Designing a helical minibinder against a Bacillus DUF3168 domain-containing protein

The chemical problem at this site is that greasy and polar groups sit side by side. Tyrosine and leucine side chains lie among lysines, acids, a histidine and exposed loop backbone, so a binder has to cover hydrophobic surface without stranding the polar groups around it. The target is a DUF3168 domain-containing protein from Bacillus, possibly just one domain of it.

Target sequence: MKKLIQGVHEMLIDCVGTPLNIDVFYREADEENIKLPYLVYNSQSDSSLYKYKEDFTFTVELWGIDEHYGLLDEATDRIKKCINDNILHDCCSPLLVSSRFVSRMDVPVEDQRLRSKEVRFRVSYYE

Starting binder, 87 residues: HLSKKERKAQEKRFRKEIKKLRRRVINLRNAVRAGKSKSDVERRFERIMKSLFPLGHRVQASGAVELLMQVFELFDMALEVLEMINN

Structure prediction before any mutation:
Amino acid sequence: MKKLIQGVHEMLIDCVGTPLNIDVFYREADEENIKLPYLVYNSQSDSSLYKYKEDFTFTVELWGIDEHYGLLDEATDRIKKCINDNILHDCCSPLLVSSRFVSRMDVPVEDQRLRSKEVRFRVSYYE
Amino acid sequence: HLSKKERKAQEKRFRKEIKKLRRRVINLRNAVRAGKSKSDVERRFERIMKSLFPLGHRVQASGAVELLMQVFELFDMALEVLEMINN
Repeated sequence: MKKLIQGVHEMLIDCVGTPLNIDVFYREADEENIKLPYLVYNSQSDSSLYKYKEDFTFTVELWGIDEHYGLLDEATDRIKKCINDNILHDCCSPLLVSSRFVSRMDVPVEDQRLRSKEVRFRVSYYE
Repeated sequence: HLSKKERKAQEKRFRKEIKKLRRRVINLRNAVRAGKSKSDVERRFERIMKSLFPLGHRVQASGAVELLMQVFELFDMALEVLEMINN
């Protein structure tokens, strides 16, 4: 589990954080030093535990203001491309990990100055 | 590190190993459907997994992404058979 999260974090840094200068956080952002734009992600187990396989859904939240709208779209596109190009199995090596893109959506936010996008992808870990 | 020719030969060997394991999974599924003893099908399943995991690691290390996806499909097929054994 620890190595899986490290691999996902590395992928998000490589695909989004570094190239777009977006801070990447696991579970929750640091509220004292929150800078927009940022990315926060979480995971949950999707299935009953198999002896040889565990499935996870990862949910990525991208946050920004109105001028970041195009940047957040680009972040979403990059995540989808990295998943479709199977970058995650390299980041998680030597773990046997497969991944698949699930969905993307614009998230309505009451504060009209804020913009939010959500990406979901599925990860399967075989052991 | 590997030449183009060497990489093609490695991938051909992987395809052959994948094909052999796919046949073994299919044969096991048929044995389960035919009502073969639970202990016999469990033992055959374990032997398949003992071959499948090292193949997965070797294919992953080679960078042959398309073949790795086929290995993951085999994992999923085998796990469906395991569910049938445990039903």

All structures here are computed, and each change in binding is a prediction model's judgment of the interface, not a measurement.

The binder uses its second and third helices. F53 on helix 2 and F72 and F75 on helix 3 gather around the target's L96 and Y126. To one side, the binder's F45, M49, L79 and L82 surround the target's loop residue Y52. To the other, its V65, L68 and M69 face the target's N86 and H89. Each step mutates the template, meaning the best design so far.

Step 1, F45R/F53Y/F72L, is predicted to impair binding severely. The model cannot place this variant reliably, so only the old contacts offer clues. F45 lies against the target's Y52, F53 spans its Y52, L96, Y126 and E127, and F72 covers its L96, V97, S98 and Y126. Adding a charge, adding a hydroxyl and removing a ring could each disturb that packing, and their effects can't be separated.

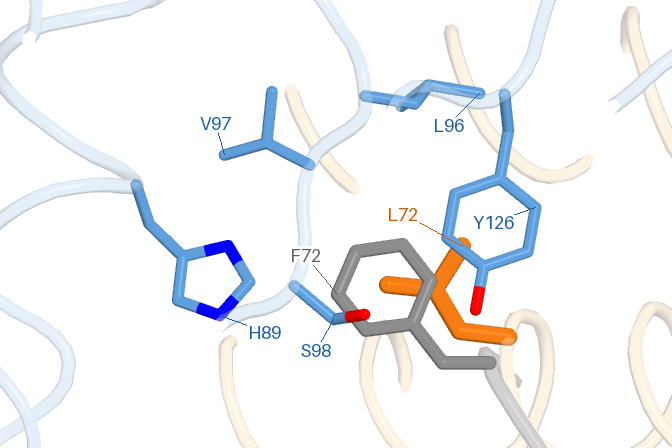
F72L beside the target's H89, L96, V97, S98 and Y126, with the old side chain gray, the new one orange and target residues blue. In every panel, a dashed line is a polar contact in that particular model; the description keeps to bonds found in a majority of the models.

Step 2, G56Q/L68Y/D76W, is strongly disfavored by the calculation, again without a trustworthy pose. In the template, G56 just grazes the target's L96, L68 rests on its H89, and D76 forms a salt bridge with its K53 and a hydrogen bond to its Y126. Tryptophan cannot replace that carboxylate, and all three mutations add bulk, so lost pairing and crowding are both plausible.

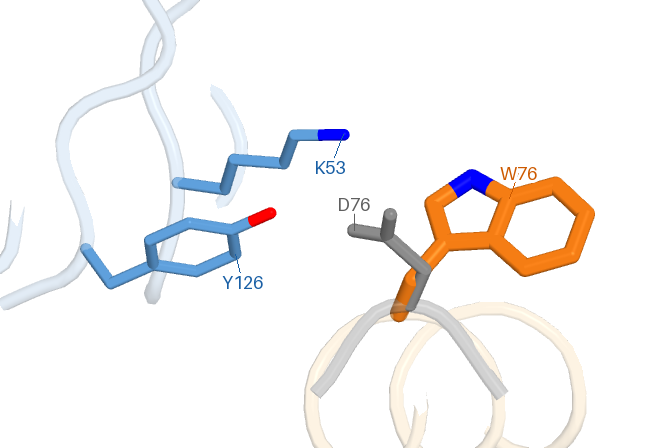
D76W with the target's K53 and Y126, the variant laid onto the earlier design's pose.

In step 3, V65K is predicted to boost binding. The valine, on helix 3, packs against the target's N86 and H89. Lysine gives that up and reaches the target's D90 to form a salt bridge, which suggests that this polar edge is better served by a complementary charge than by a small hydrophobe. V65K joins the template.

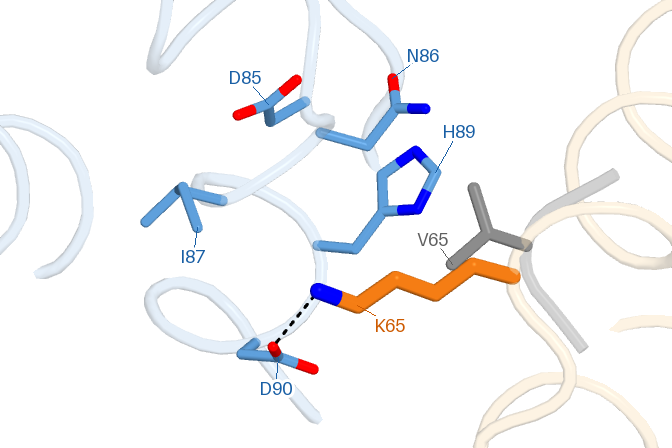
V65K near the target's N86, H89 and D90.

With Q60D/F72H/E83Q in step 4, predicted affinity is much lower, and no dependable complex emerges. The template's Q60 hydrogen bonds to the backbone of the target's L95, and its E83 to the target's Y50. Aspartate is shorter than glutamine and has no side-chain donor, while histidine puts a smaller, polar ring on the hydrophobic patch under F72. Both variants that replace F72 fare badly, though neither isolates it.

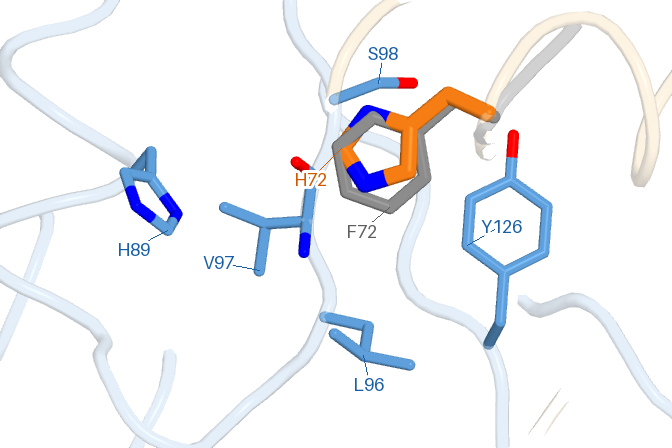
F72H with the target's H89, L96, V97, S98 and Y126.

Step 5, F75M, leaves predicted binding about the same. The phenylalanine touches the target's L96 and Y126, whereas methionine keeps only Y126, and the neighboring binder residue D76 now packs on that tyrosine too. A flexible hydrophobe appears sufficient here, but with no gain the template keeps F75.

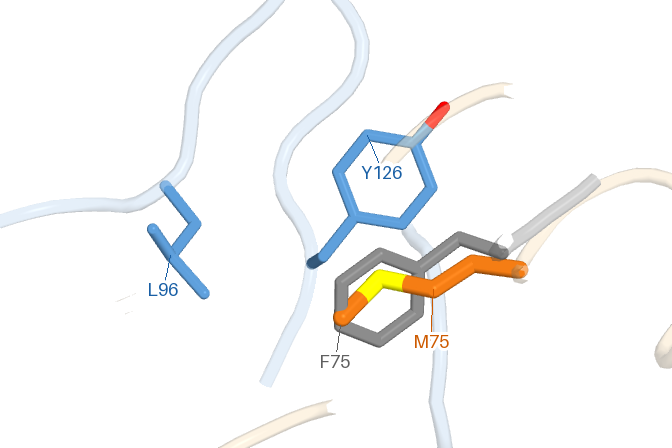
F75M beside the target's L96 and Y126.

Step 6, F53A/K65E/F75M, is predicted to diminish binding sharply. Alanine at binder position 53 hardly reaches the target's L96 and E127 and leaves both tyrosines behind. E65 hydrogen bonds to the target's H89, but puts a negative charge near D90 where the salt bridge was. The hydrogen bonds from the binder's Q60 and E83 also disappear. Since F75M alone is neutral, the lost packing and the charge reversal are the likelier causes.

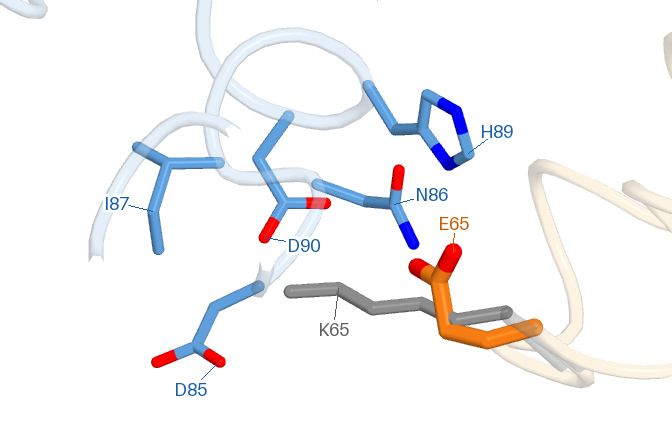
K65E near the target's N86, H89 and D90.

In step 7, F53I is disfavored by the calculation. The isoleucine still meets the target's Y52 and E127 but loses L96 and Y126. Elsewhere on the binder, L79 slips off Y52, while E46 gains a salt bridge to the target's K51. With these neighbors, the smaller branched side chain apparently cannot span the surface that the ring covers.

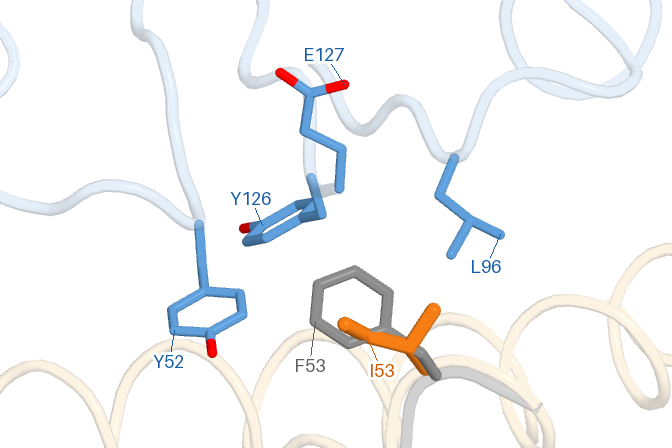
F53I among the target's Y52, L96, Y126 and E127.

Step 8 is Q60F, and predicted affinity falls a long way. The ring makes broad contact with the target's H89, S93, P94 and L96, but cannot keep glutamine's hydrogen bond to the L95 backbone. At the far end, the binder's E83 also loses the target's Y50, although E46 again pairs with K51. The likely lesson is that this loop needs a polar partner, and covering it with a hydrophobe is a poor substitute.

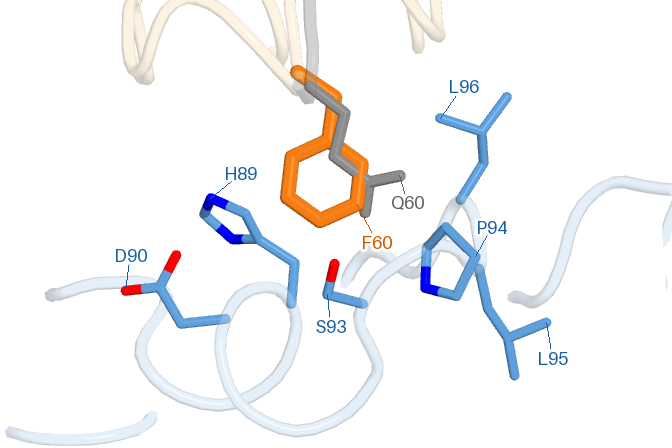
Q60F against the target's H89, S93, P94, L95 and L96.

E46W, in step 9, is predicted to impair binding heavily. The glutamate on helix 2 hydrogen bonds to the target's Y52, while tryptophan only brushes that residue. Trading an acid that suits the K51 and Y52 loop for a large ring with little to rest on probably explains the direction, though the contacts hardly account for the size of the drop.

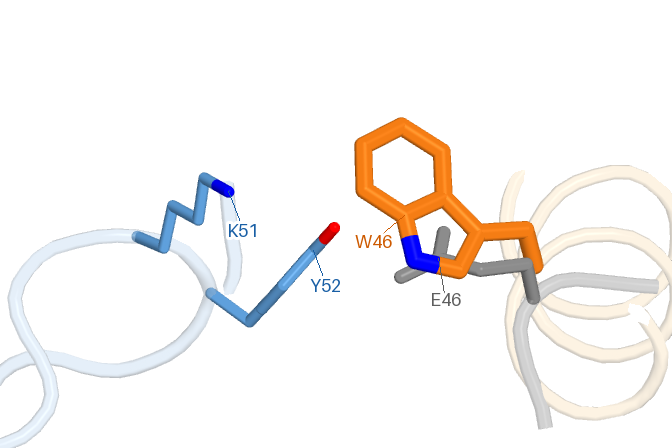
E46W beside the target's K51 and Y52.

Step 10, F75N/D76E/L79A, is strongly disfavored, and the model finds no convincing placement. These mutations run along helix 3. Asparagine puts a polar group where F75 covers the target's L96 and Y126, and alanine removes most of the side chain that lies on the target's Y52 and K53. D76E preserves the charge but lengthens its reach. Any of them could contribute.

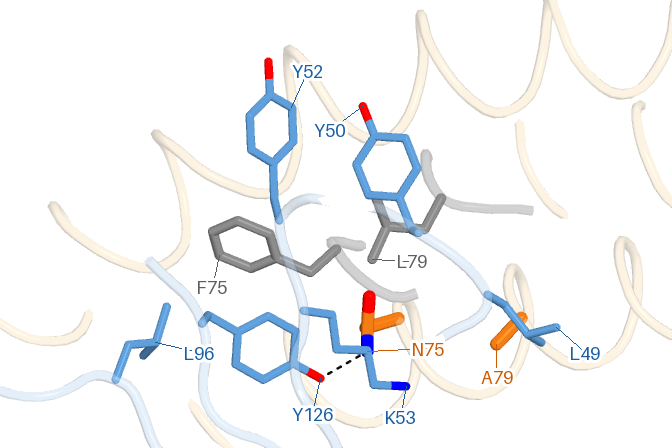
F75N and L79A with the target's Y52, K53, L96 and Y126.

For step 11, G56Y/L68I/D76E, predicted affinity is far lower and the pose is again uncertain. Tyrosine may not fit where glycine sits close to the target's L96, and isoleucine changes the shape presented to its H89. Glutamate may misalign the aspartate's links to the target's K53 and Y126. Every variant that alters G56 or D76 does poorly, but always alongside other mutations.

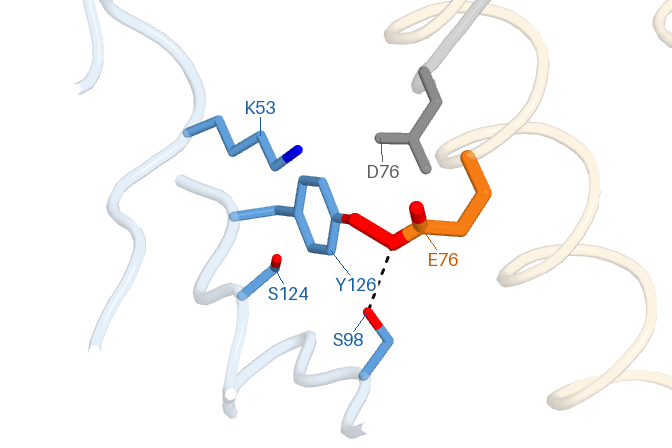
D76E near the target's K53, S98, S124 and Y126.

Step 12, M49W/F53I/H57K, is predicted to improve binding. W49 keeps methionine's contact with the target's Y52 and adds a hydrogen bond to the backbone of its E127. K57 stays on the target's L96, as histidine did, and also hydrogen bonds to the P94 backbone. I53 now sits on L96, Y126 and E127, leaving Y52. The binder's E46 gains the salt bridge to K51, while E83 lets go of Y50.

F53I is unfavorable alone, so its context evidently matters. Perhaps the larger tryptophan, one helical turn away, complements the smaller isoleucine, but no variant separates its role from that of K57. All three mutations enter the template.

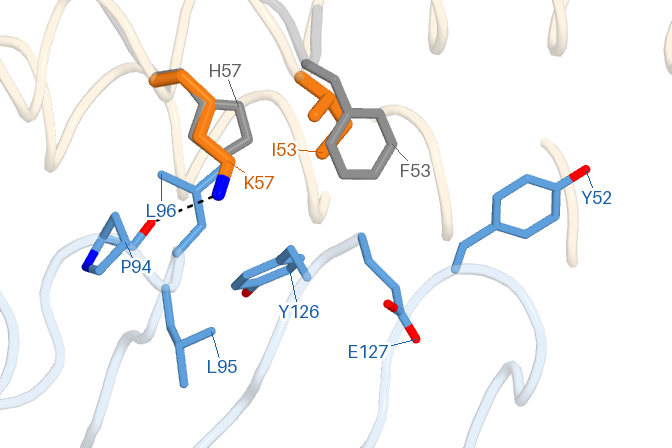
F53I and H57K with the target's Y52, P94, L95, L96, Y126 and E127.

Step 13 tries F75M on this new template, and the calculation is essentially indifferent. As before, methionine holds the target's Y126 and gives up L96, so that particular contact with the leucine seems dispensable. The template stays as it is.

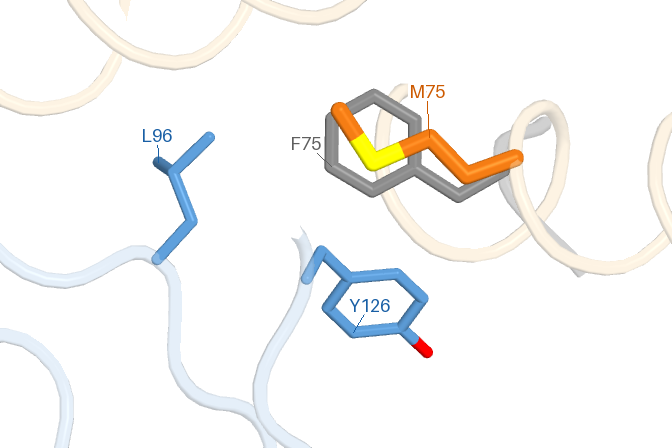
F75M in the updated template, next to the target's L96 and Y126.

Step 14, E46F/M69S/F75D, is predicted to diminish binding greatly, leaving no reliable pose to inspect. Phenylalanine cannot make E46's salt bridge to the target's K51 or its hydrogen bond to Y52. Aspartate at position 75 brings a charge to the target's L96 and Y126, right beside the binder's own D76. M69 has only glancing contact with the target, so I suspect the other two mutations more.

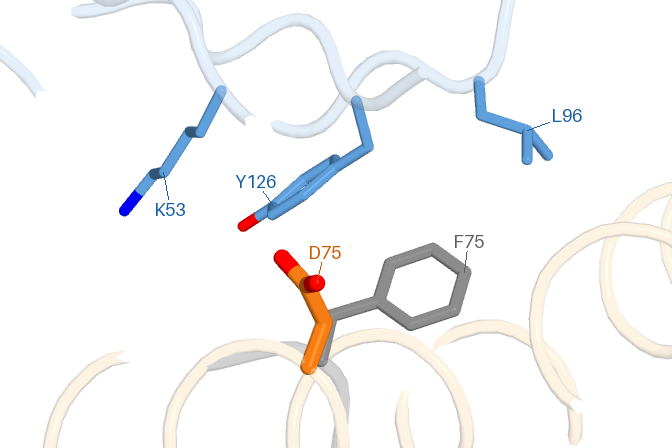
F75D with the target's K53, L96 and Y126, the variant laid onto the earlier design's pose.

Step 15, Q60N/M69E/F75M, is favored by the calculation. N60 exchanges glutamine's hydrogen bonds to the target's P94 and L95 backbone for one to S93, and still touches L96. E69 packs against the target's N86 and H89, which methionine scarcely reached, and hydrogen bonds to H89 and S98. Nearby, the binder's K65 adds a hydrogen bond to the N86 backbone. M75 holds only Y126, while the binder's I53 loses Y126 and F72 loses H89.

Because F75M is neutral in both solo tests, the richer polar network around positions 60 and 69 is the likely source of the gain, though neither mutation is tested alone. All three are carried forward.

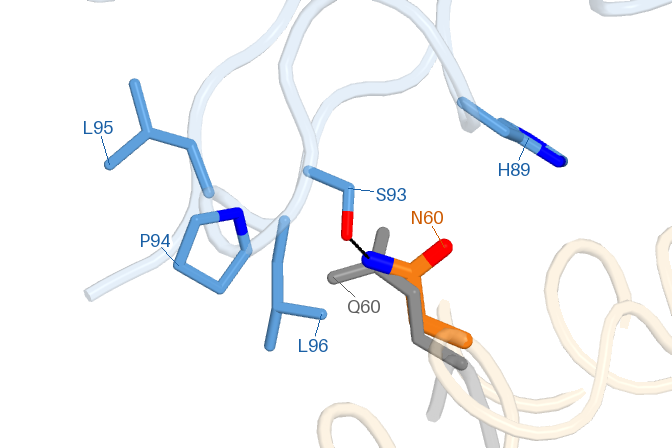
Q60N beside the target's H89, S93, P94, L95 and L96.

Step 16, E83K, makes no appreciable difference to predicted binding. By now the glutamate has no consistent partner on the target, and lysine merely leans on the target's L49. Tolerance of a charge reversal suggests that this position is peripheral, and E83 is kept.

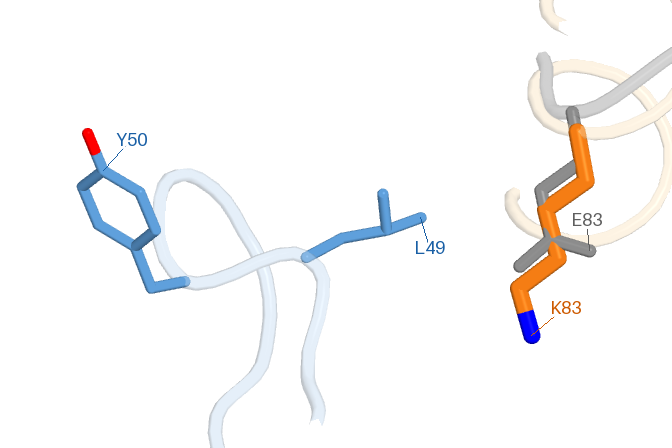
E83K near the target's L49 and Y50.

The best design is the template from step 15, carrying M49W/F53I/H57K/Q60N/V65K/M69E/F75M. Its interface is modelled with confidence, and its predicted binding is far better than the starting design's.

Final binder: HLSKKERKAQEKRFRKEIKKLRRRVINLRNAVRAGKSKSDVERRFERIWKSLIPLGKRVNASGAKELLEQVFELMDMALEVLEMINN

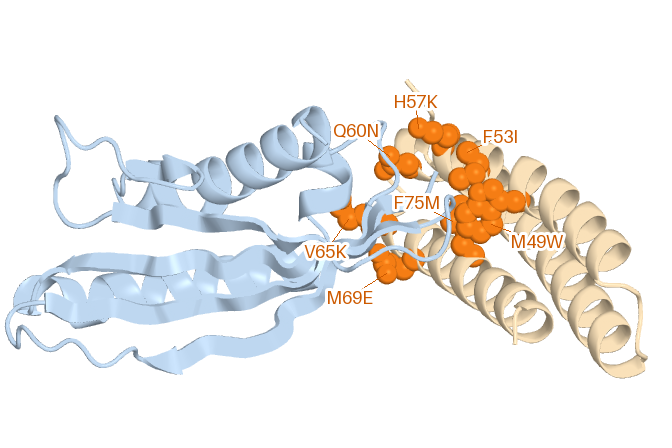
The whole final complex, with the target pale blue, the binder pale orange and side chains that differ from the start as orange spheres.

The predictions favor a hydrophobic center over the target's L96 and Y126, with F72 retained, phenylalanine or methionine at binder position 75, and a substantial hydrophobe at 53. Isoleucine serves there in the company of W49 and K57. The target's Y52 stays enclosed by the binder's F45, W49, L79 and L82.

Around that center, the calculation prefers matched polar groups: E46 for the target's K51 and Y52, D76 for its K53 and Y126, K65 for its D90, and E69 for its H89 and S98. The target's loop from S93 to L95 is best met by hydrogen-bonding side chains such as K57 and N60, while position 83 accepts either charge.

The clearest things to avoid are the aromatic replacements E46W and Q60F. On weaker evidence from combined mutations, the predictions also argue against an acid at 65, bulk at 56, alanine at 53 or 79, a small polar residue at 75, and replacing F72 or D76.